Student: The target is a 2Fe-2S iron-sulfur cluster binding domain-containing protein from Streptomyces: MAKITYKHPDGTETVLEVTAPNTVMRGAKLNNVEGIVAQCGGSAQCGTCHVYIDEGNTLPLPEMHEAEDDVLYGTAAERRPTSRLSCQLPVSEAIDGLIVHLPTTQV

The starting design is a 76-residue minibinder: PSIEEILRAPPKSAEEVVERAKNILKERDTEETRKEILKVLRVLMVENEYNEEKKNIYIQAFKVVIKMIKEADENQ

The two are predicted to dock like this:
């Protein structure tokens, strides 16, 4: 279980407790958080679950594989060094307190 | 025809959509054209959310087109 903060572009925050084996994307979808579409259901193929990891993050995140890196090339919002696909971020106690920022658009 | 009109025409396969994208890029390969192709493919995925066959066609085409564009950038 981890507390995940989803910061919206308008400055509001949604804080959810998300349990394994969910991903950051799945936690948002199950709780109707606006700003994540996840058109491909978490297969790292469509790029509609794009988030920016908070620049102050010190929590361990999995390495980005080639498929995720490729798809981040084609996201609707600008890719940043902090860009990840939230479907590729499994929730565990190791990321308790993770803050992600939602882009203004996913499509 | 516009990029949207070309890509929106009913496809039989992901390969057909990829070929259309290739032809557009052969004529005019600019950052603006690349962004428009990818945007249209994202829109088509969403519009066809409940049609698994068409949705998957556009998802697969999107993935291939991204790879194509990325490789072109690396080669200048």
């Amino acid at each position: 279980m981890a507390k995940i903060t989803y910061k919206h572009p308008d400055g509001t925050e949604t804080v959810l407790e998300v349990t394994a084996p969910n991903t950051v994307m799945r936690g948002a979808k199950l709780n109707n958080v606006e700003g994540i579409v996840a058109q491909c259901g978490g297969s790292a193929q469509c790029g509609t679950c794009h988030v920016y990891i908070d620049e102050g993050n010190t929590l361990p995140l999995p390495e980005m594989h080639e498929a995720e890196d490729d798809v981040l090339y084609g996201t609707a919002a600008e890719r940043r060094p902090t860009s990840r696909l939230s479907c590729q971020l499994p929730v565990s106690e190791a990321i308790d307190g993770l803050i992600v920022h939602l882009p203004t658009t996913q499509v | 025809p516009s990029i949207e009109e070309i890509l929106r025409a009913p496809p039989k396969s992901a390969e057909e959509v990829v070929e259309r994208a290739k032809n557009i890029l052969k004529e005019r390969d600019t950052e603006e054209t690349r962004k428009e192709i990818l945007k249209v493919l994202r829109v088509l995925m969403v519009e066809n959310e409940y049609n698994e066959e068409k949705k998957n066609i556009y998802i697969q085409a999107f993935k291939v087109v991204i790879k194509m564009i990325k490789e072109a950038d690396e080669n200048q």

Where do they meet?

Tutor: The binder's third and fourth helices lie against target loops bearing Gln39, Gln45, Cys46 and Val107, and a helical stretch bearing Asp69, Asp70, Tyr73 and Gly74. All structures and effects here come from comparing predicted interfaces, not from measurement. Each round alters the incumbent, the best design so far. Changed residues are always the binder's, and their contact partners the target's.

Student: What does F62H+K67R+E71R do?

Tutor: Phe62 rests on Cys46, Lys67 forms salt bridges with Glu66 and Asp70, and Glu71 has no steady partner. The modelled interface improves, making this the incumbent. His62 only grazes the target, Arg67 keeps the Asp70 bridge, and Arg71 stays unpaired. The contacts don't explain the gain, though added positive charge may suit this acidic patch.

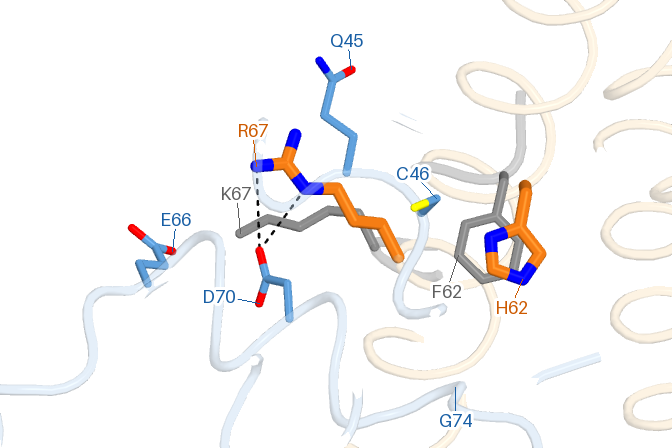
F62H+K67R near target Cys46, Glu66 and Asp70, with old side chains gray, new ones orange and target residues blue. Dashes in these pictures mark polar contacts in a single prediction; the text follows the consensus of the predictions, so the two can differ.

Student: And K63L+K70R, on the fourth helix?

Tutor: Lys63 hydrogen-bonds to Gln45, while Lys70 bridges to Asp69 and Asp70 and leans on Tyr73. The pair is expected to enhance affinity and is carried forward. Arg70 keeps those contacts and adds a bond to Asp69's backbone, despite nearing the like-charged target Arg79. Leu63 brushes Gln45 and Val71. Either change could be responsible.

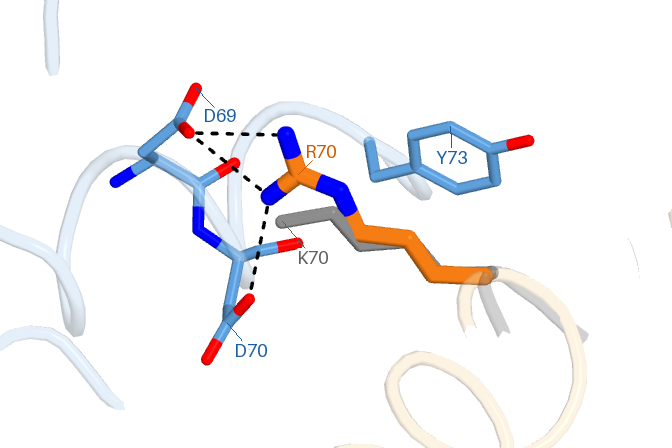
K70R beside target Asp69, Asp70 and Tyr73.

Student: How about R42M+E49H+Q60Y?

Tutor: Arg42, on the third helix, bonds to Gly74's backbone and lies against Ala76 and Val107. Loop residue Glu49 skims Gln39, and Gln60 skims Gln45. This variant is predicted to bind far more weakly. His49 gains a bond to Gln39, but Tyr60 finds no partner and Met42 retains only Ala76. Methionine cannot donate arginine's hydrogen bond, which may be the main cost.

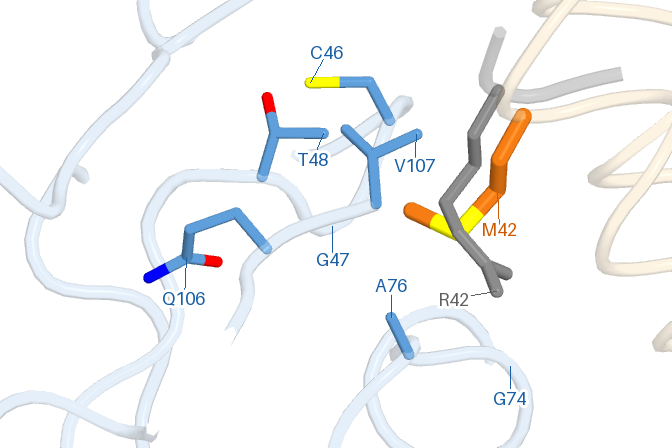
R42M near target Gly74, Ala76 and Val107.

Student: What comes of V43N+R67D+I69R?

Tutor: Arg67 pairs with Asp70, while Val43 and Ile69 lightly touch Val107 and Tyr73, respectively. The modelled interface deteriorates sharply, and the binder cannot be placed reliably. Repulsion between the new Asp67 and target Asp70 is one plausible cause.

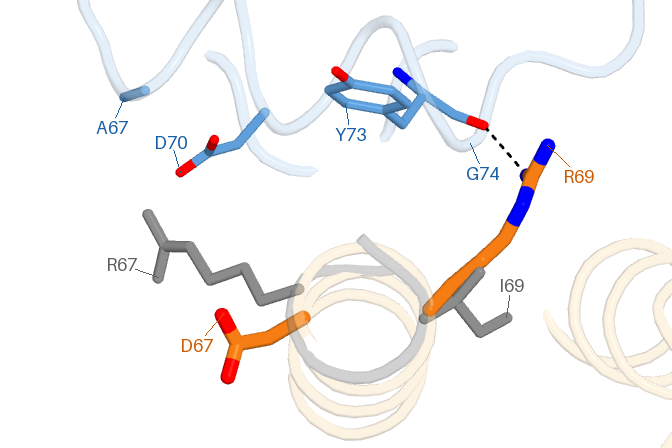
R67D+I69R with target Asp70 and Tyr73.

Student: And K55Q+I66S?

Tutor: Lys55 sits against Gln39, and Ile66 covers Tyr73 and Gly74. These changes are predicted to destabilize the complex greatly. Gln55 bonds to Gln39's backbone, but Ser66 hardly reaches the target, and binder Asp73 loses its bond to target Tyr73. A small polar side chain probably leaves this surface poorly covered.

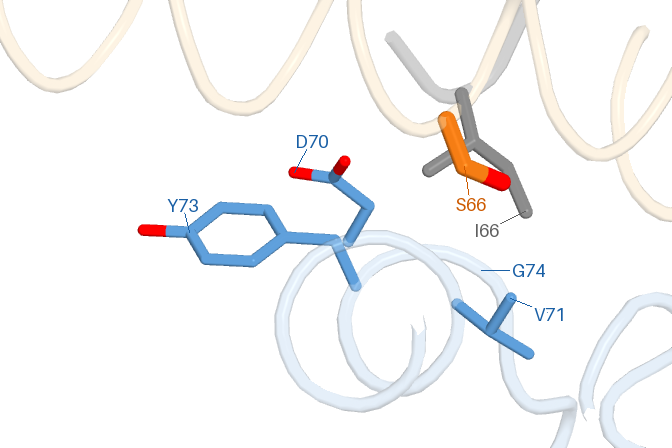
I66S facing target Asp70, Val71, Tyr73 and Gly74.

Student: What about M45L+K55N?

Tutor: Met45 nestles against Gln39 and Cys46, and its backbone bonds to Gln39, which Lys55 also touches. The combination is expected to reduce affinity. Leu45 keeps only Cys46, and Asn55 bonds to Gly41's backbone instead. Losing hold of target Gln39 may explain it.

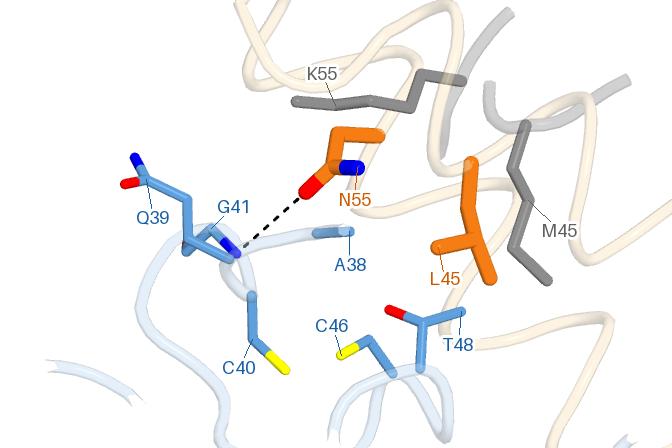
M45L+K55N around target Gln39, Gly41 and Cys46.

Student: How does Q60N+I66R+I69V fare?

Tutor: Ile66 covers Tyr73 and Gly74, whereas Gln60 only grazes Gln45, and Ile69 Tyr73. The round is predicted to impair binding severely. Asn60 and Val69 remain marginal. Arg66 gains a salt bridge to Asp70, but binder Arg70 loses its own, so the arginines may be competing for one partner.

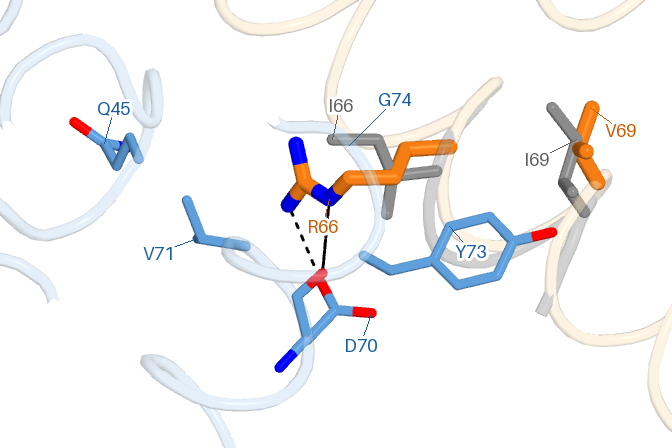
I66R+I69V near target Asp70, Tyr73 and Gly74.

Student: And V46Y+E49L+R67L?

Tutor: Val46 brushes Val37, Gln39 and Val107, Glu49 skims Gln39, and Arg67 bridges to Asp70. The modelled interface deteriorates. Tyr46 and Leu49 scarcely reach Gln39, and Leu67 touches Asp70 without a charge to pair with it. Binder Met45 also loses its bond to Gln39, so lost polar contacts are a likely cause.

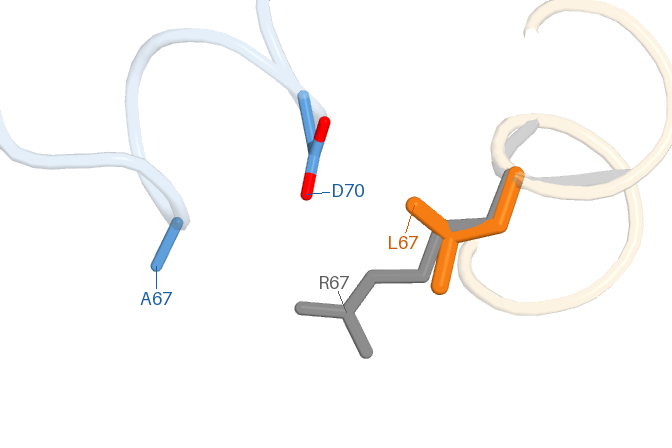
R67L beside target Ala67 and Asp70.

Student: What happens with K39E+Q60E+D73Y?

Tutor: Lys39 grazes Val107, Gln60 grazes Gln45, and binder Asp73 hydrogen-bonds to target Tyr73. Much weaker binding is predicted. Neither glutamate finds a steady partner, and the new tyrosine hardly meets the target's. The lost bond and extra negative charge may both contribute.

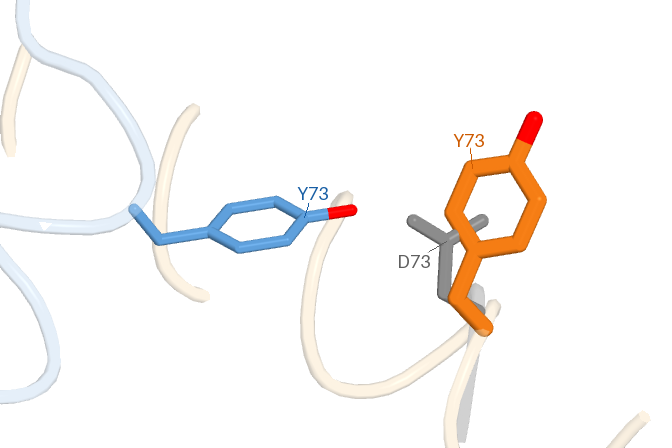
D73Y opposite target Tyr73.

Student: And L63A+R67E+R70W?

Tutor: Leu63 brushes Gln45 and Val71, both arginines bridge to Asp70, and Arg70 also holds Asp69 and Tyr73. This set is expected to reduce affinity greatly. No dependable binding arrangement emerges, perhaps because an acid and a bulky neutral ring now face the target's aspartates.

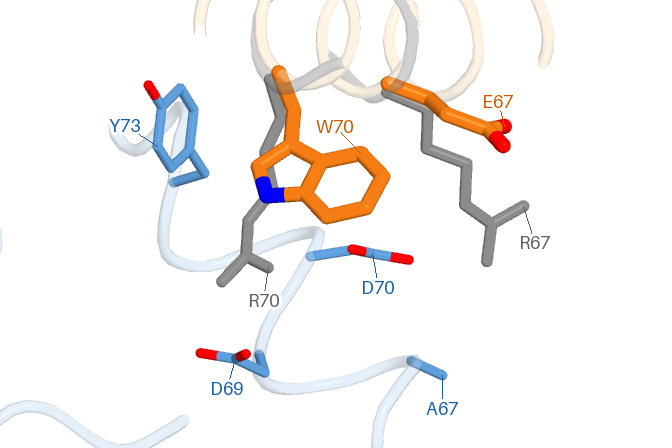
R67E+R70W laid onto the earlier design's pose, near target Asp69, Asp70 and Tyr73.

Student: What of L38F+R42E+R70E?

Tutor: Leu38 skims Gly74, Arg42 bonds to that glycine's backbone, and Arg70 pairs with the aspartates. The changes are predicted to destabilize the complex severely, leaving the binder's placement uncertain. Reversing both charges against an acidic surface probably causes repulsion.

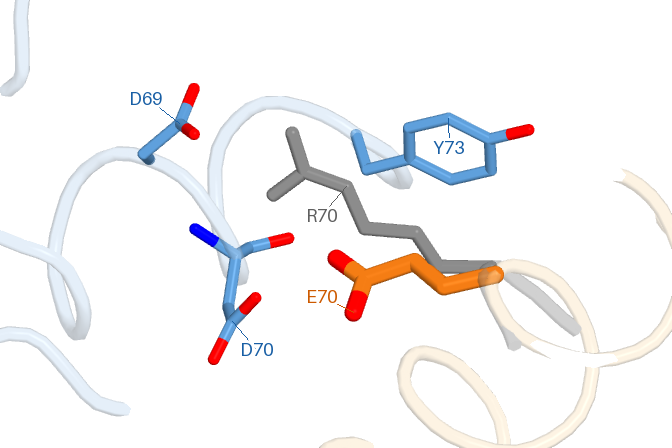
R70E superimposed on the earlier design's pose, with target Asp69, Asp70 and Tyr73.

Student: How about E49D+K55M+R70K?

Tutor: Glu49 skims Gln39, Lys55 rests on it, and Arg70 holds Asp69, Asp70 and Tyr73. This design is predicted to bind more tightly and becomes the incumbent. Asp49 hydrogen-bonds to Gln39, Met55 lies against it, and Lys70 preserves the salt bridges. Binder Ile59 also gains contact with Gln39, and Gln60 and Leu63 with Gln45. A closer fit around these target glutamines may explain it, though no change is tested alone.

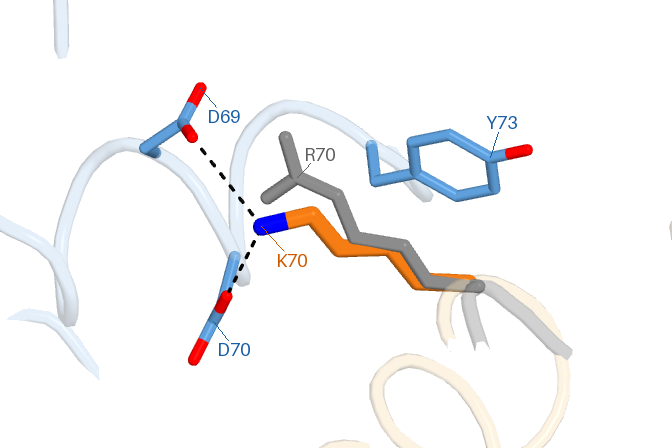
R70K beside target Asp69, Asp70 and Tyr73.

Student: And K39W+V46L+K70Y?

Tutor: Lys39 and Val46 both graze Val107, while Lys70 bridges to the aspartates. The modelled interface deteriorates greatly. Trp39 stays peripheral, Leu46 settles on Gln39 and Val107, and Tyr70 retains only Tyr73. Binder Arg71 takes over the salt bridges, apparently without making up for losses that include hydrogen bonds from binder Gln60 and Asp73.

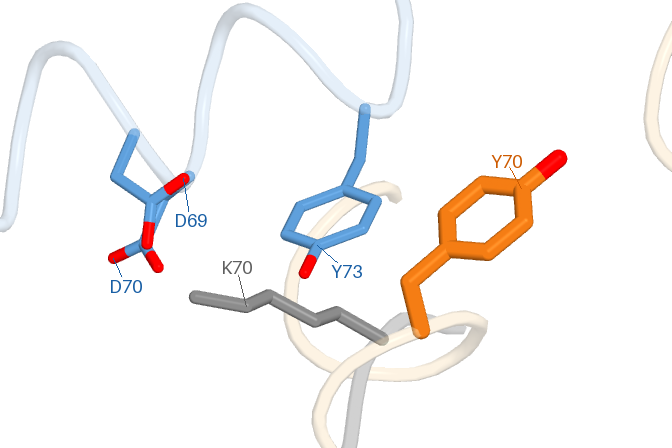
K70Y with target Asp69, Asp70 and Tyr73.

Student: What does V46Q+H62T do?

Tutor: Both make only glancing contacts, Val46 around Gln39 and Val107, and His62 around Gln45, Cys46 and Gly74. The pair is predicted to impair binding severely. Gln46 remains marginal, Thr62 has no steady partner, and binder Met45 and Asp49 lose their bonds to Gln39. Lightly touching residues may help position their neighbors.

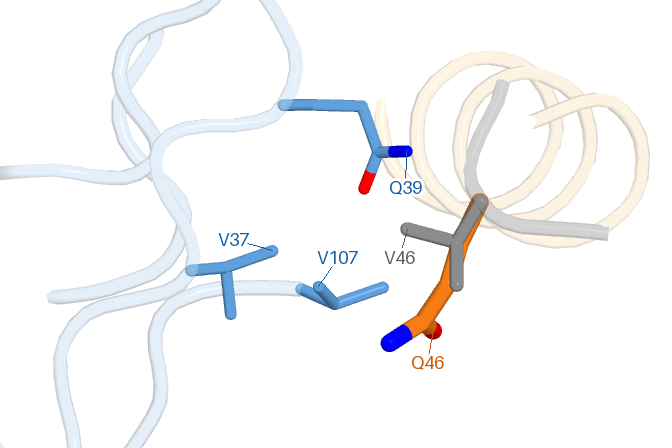
V46Q near target Val37, Gln39 and Val107.

Student: And Q60K+L63F+I66L?

Tutor: Gln60 bonds to Gln45, Leu63 rests against it, and Ile66 covers Tyr73 and Gly74. The variant is predicted to bind far more weakly. Lys60 loses the bond, Phe63 adds Val71, and Leu66 trades Tyr73 for Val71. Binder His62 gains contacts too, so the contacts don't readily explain a drop this large.

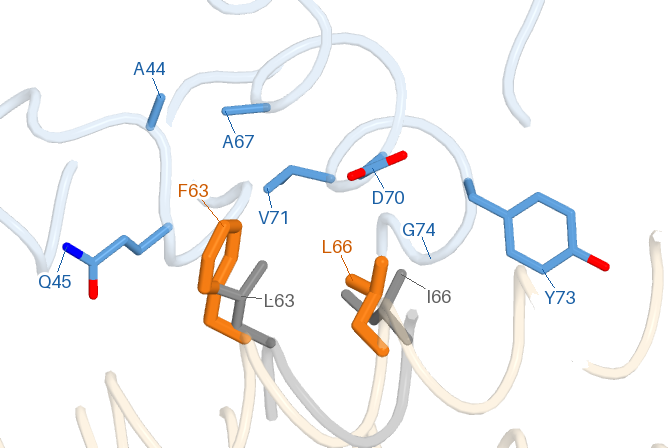
L63F+I66L near target Gln45, Val71, Tyr73 and Gly74.

Student: What about L63D+K70Q+R71K?

Tutor: Leu63 touches Gln45, Lys70 pairs with the aspartates, and Arg71 just reaches Glu66. The changes are expected to reduce affinity sharply, and no trustworthy placement is found. Adding an acid while removing a positive charge probably mismatches the acidic patch.

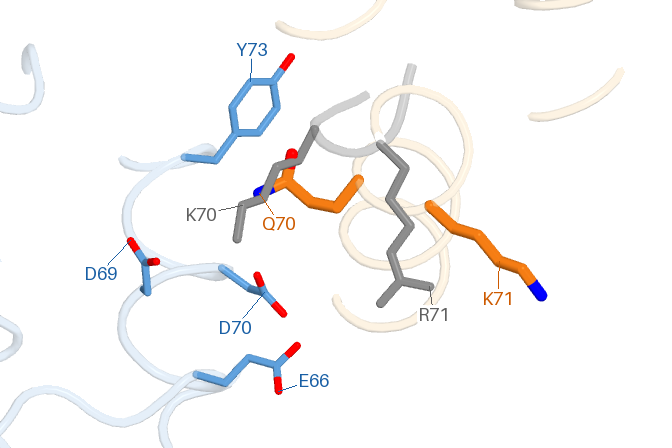
K70Q+R71K with target Glu66, Asp69, Asp70 and Tyr73.

Student: And R42L+L63I?

Tutor: Arg42 holds Gly74, Ala76 and Val107, and Leu63 meets Gln45. This pair is predicted to destabilize the complex greatly. Leu42 keeps only Ala76, as methionine did, suggesting that a nonpolar side chain cannot replace arginine's reach and hydrogen bond. Ile63 also moves from Gln45 to Asp70 and Val71, so it may share the blame.

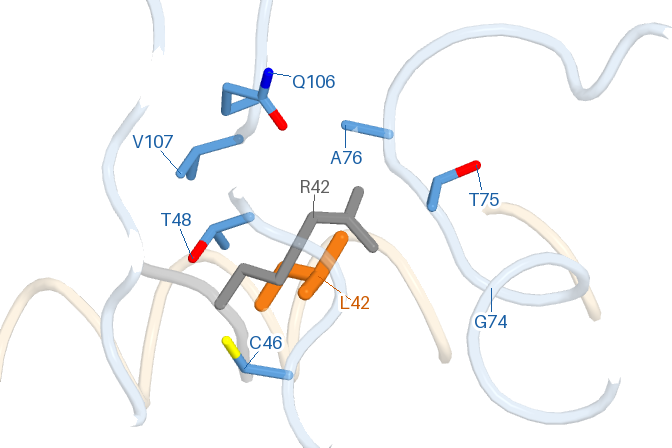
R42L near target Gly74, Ala76 and Val107.

Student: Which design is best overall?

Tutor: The incumbent carrying E49D+K55M+F62H+K63L+K67R+E71R, with position 70 back to lysine. It is predicted to bind far more tightly than the start, with a confidently modelled interface: PSIEEILRAPPKSAEEVVERAKNILKERDTEETRKEILKVLRVLMVENDYNEEKMNIYIQAHLVVIRMIKRADENQ

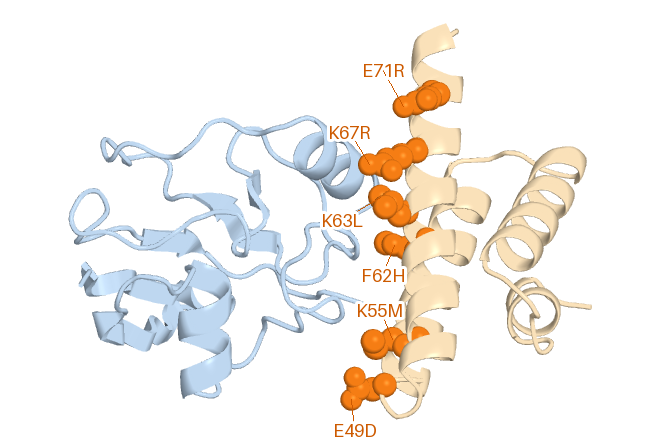
The final complex, with the target pale blue, the binder pale orange and side chains that differ from the start as orange spheres.

Student: So what does this target want from a binder?

Tutor: Because changes came in groups, preferences at single positions are inferences. The predictions favor lysine or arginine at binder positions 67 and 70, facing the target's aspartates, and Arg42 reaching the backbone of target Gly74. They favor Ile66 covering target Tyr73 and Gly74, with Asp73 bonding to that tyrosine. Around target Gln39 and Gln45, they favor nonpolar packing from Met45, Met55, Ile59 and Leu63, plus hydrogen bonds from Asp49 and Gln60.

They disfavor acids at binder positions 42, 63, 67 and 70, nonpolar replacements for Arg42, an uncharged residue at 70, serine or arginine at 66, and changes that loosen the hold on target Gln39.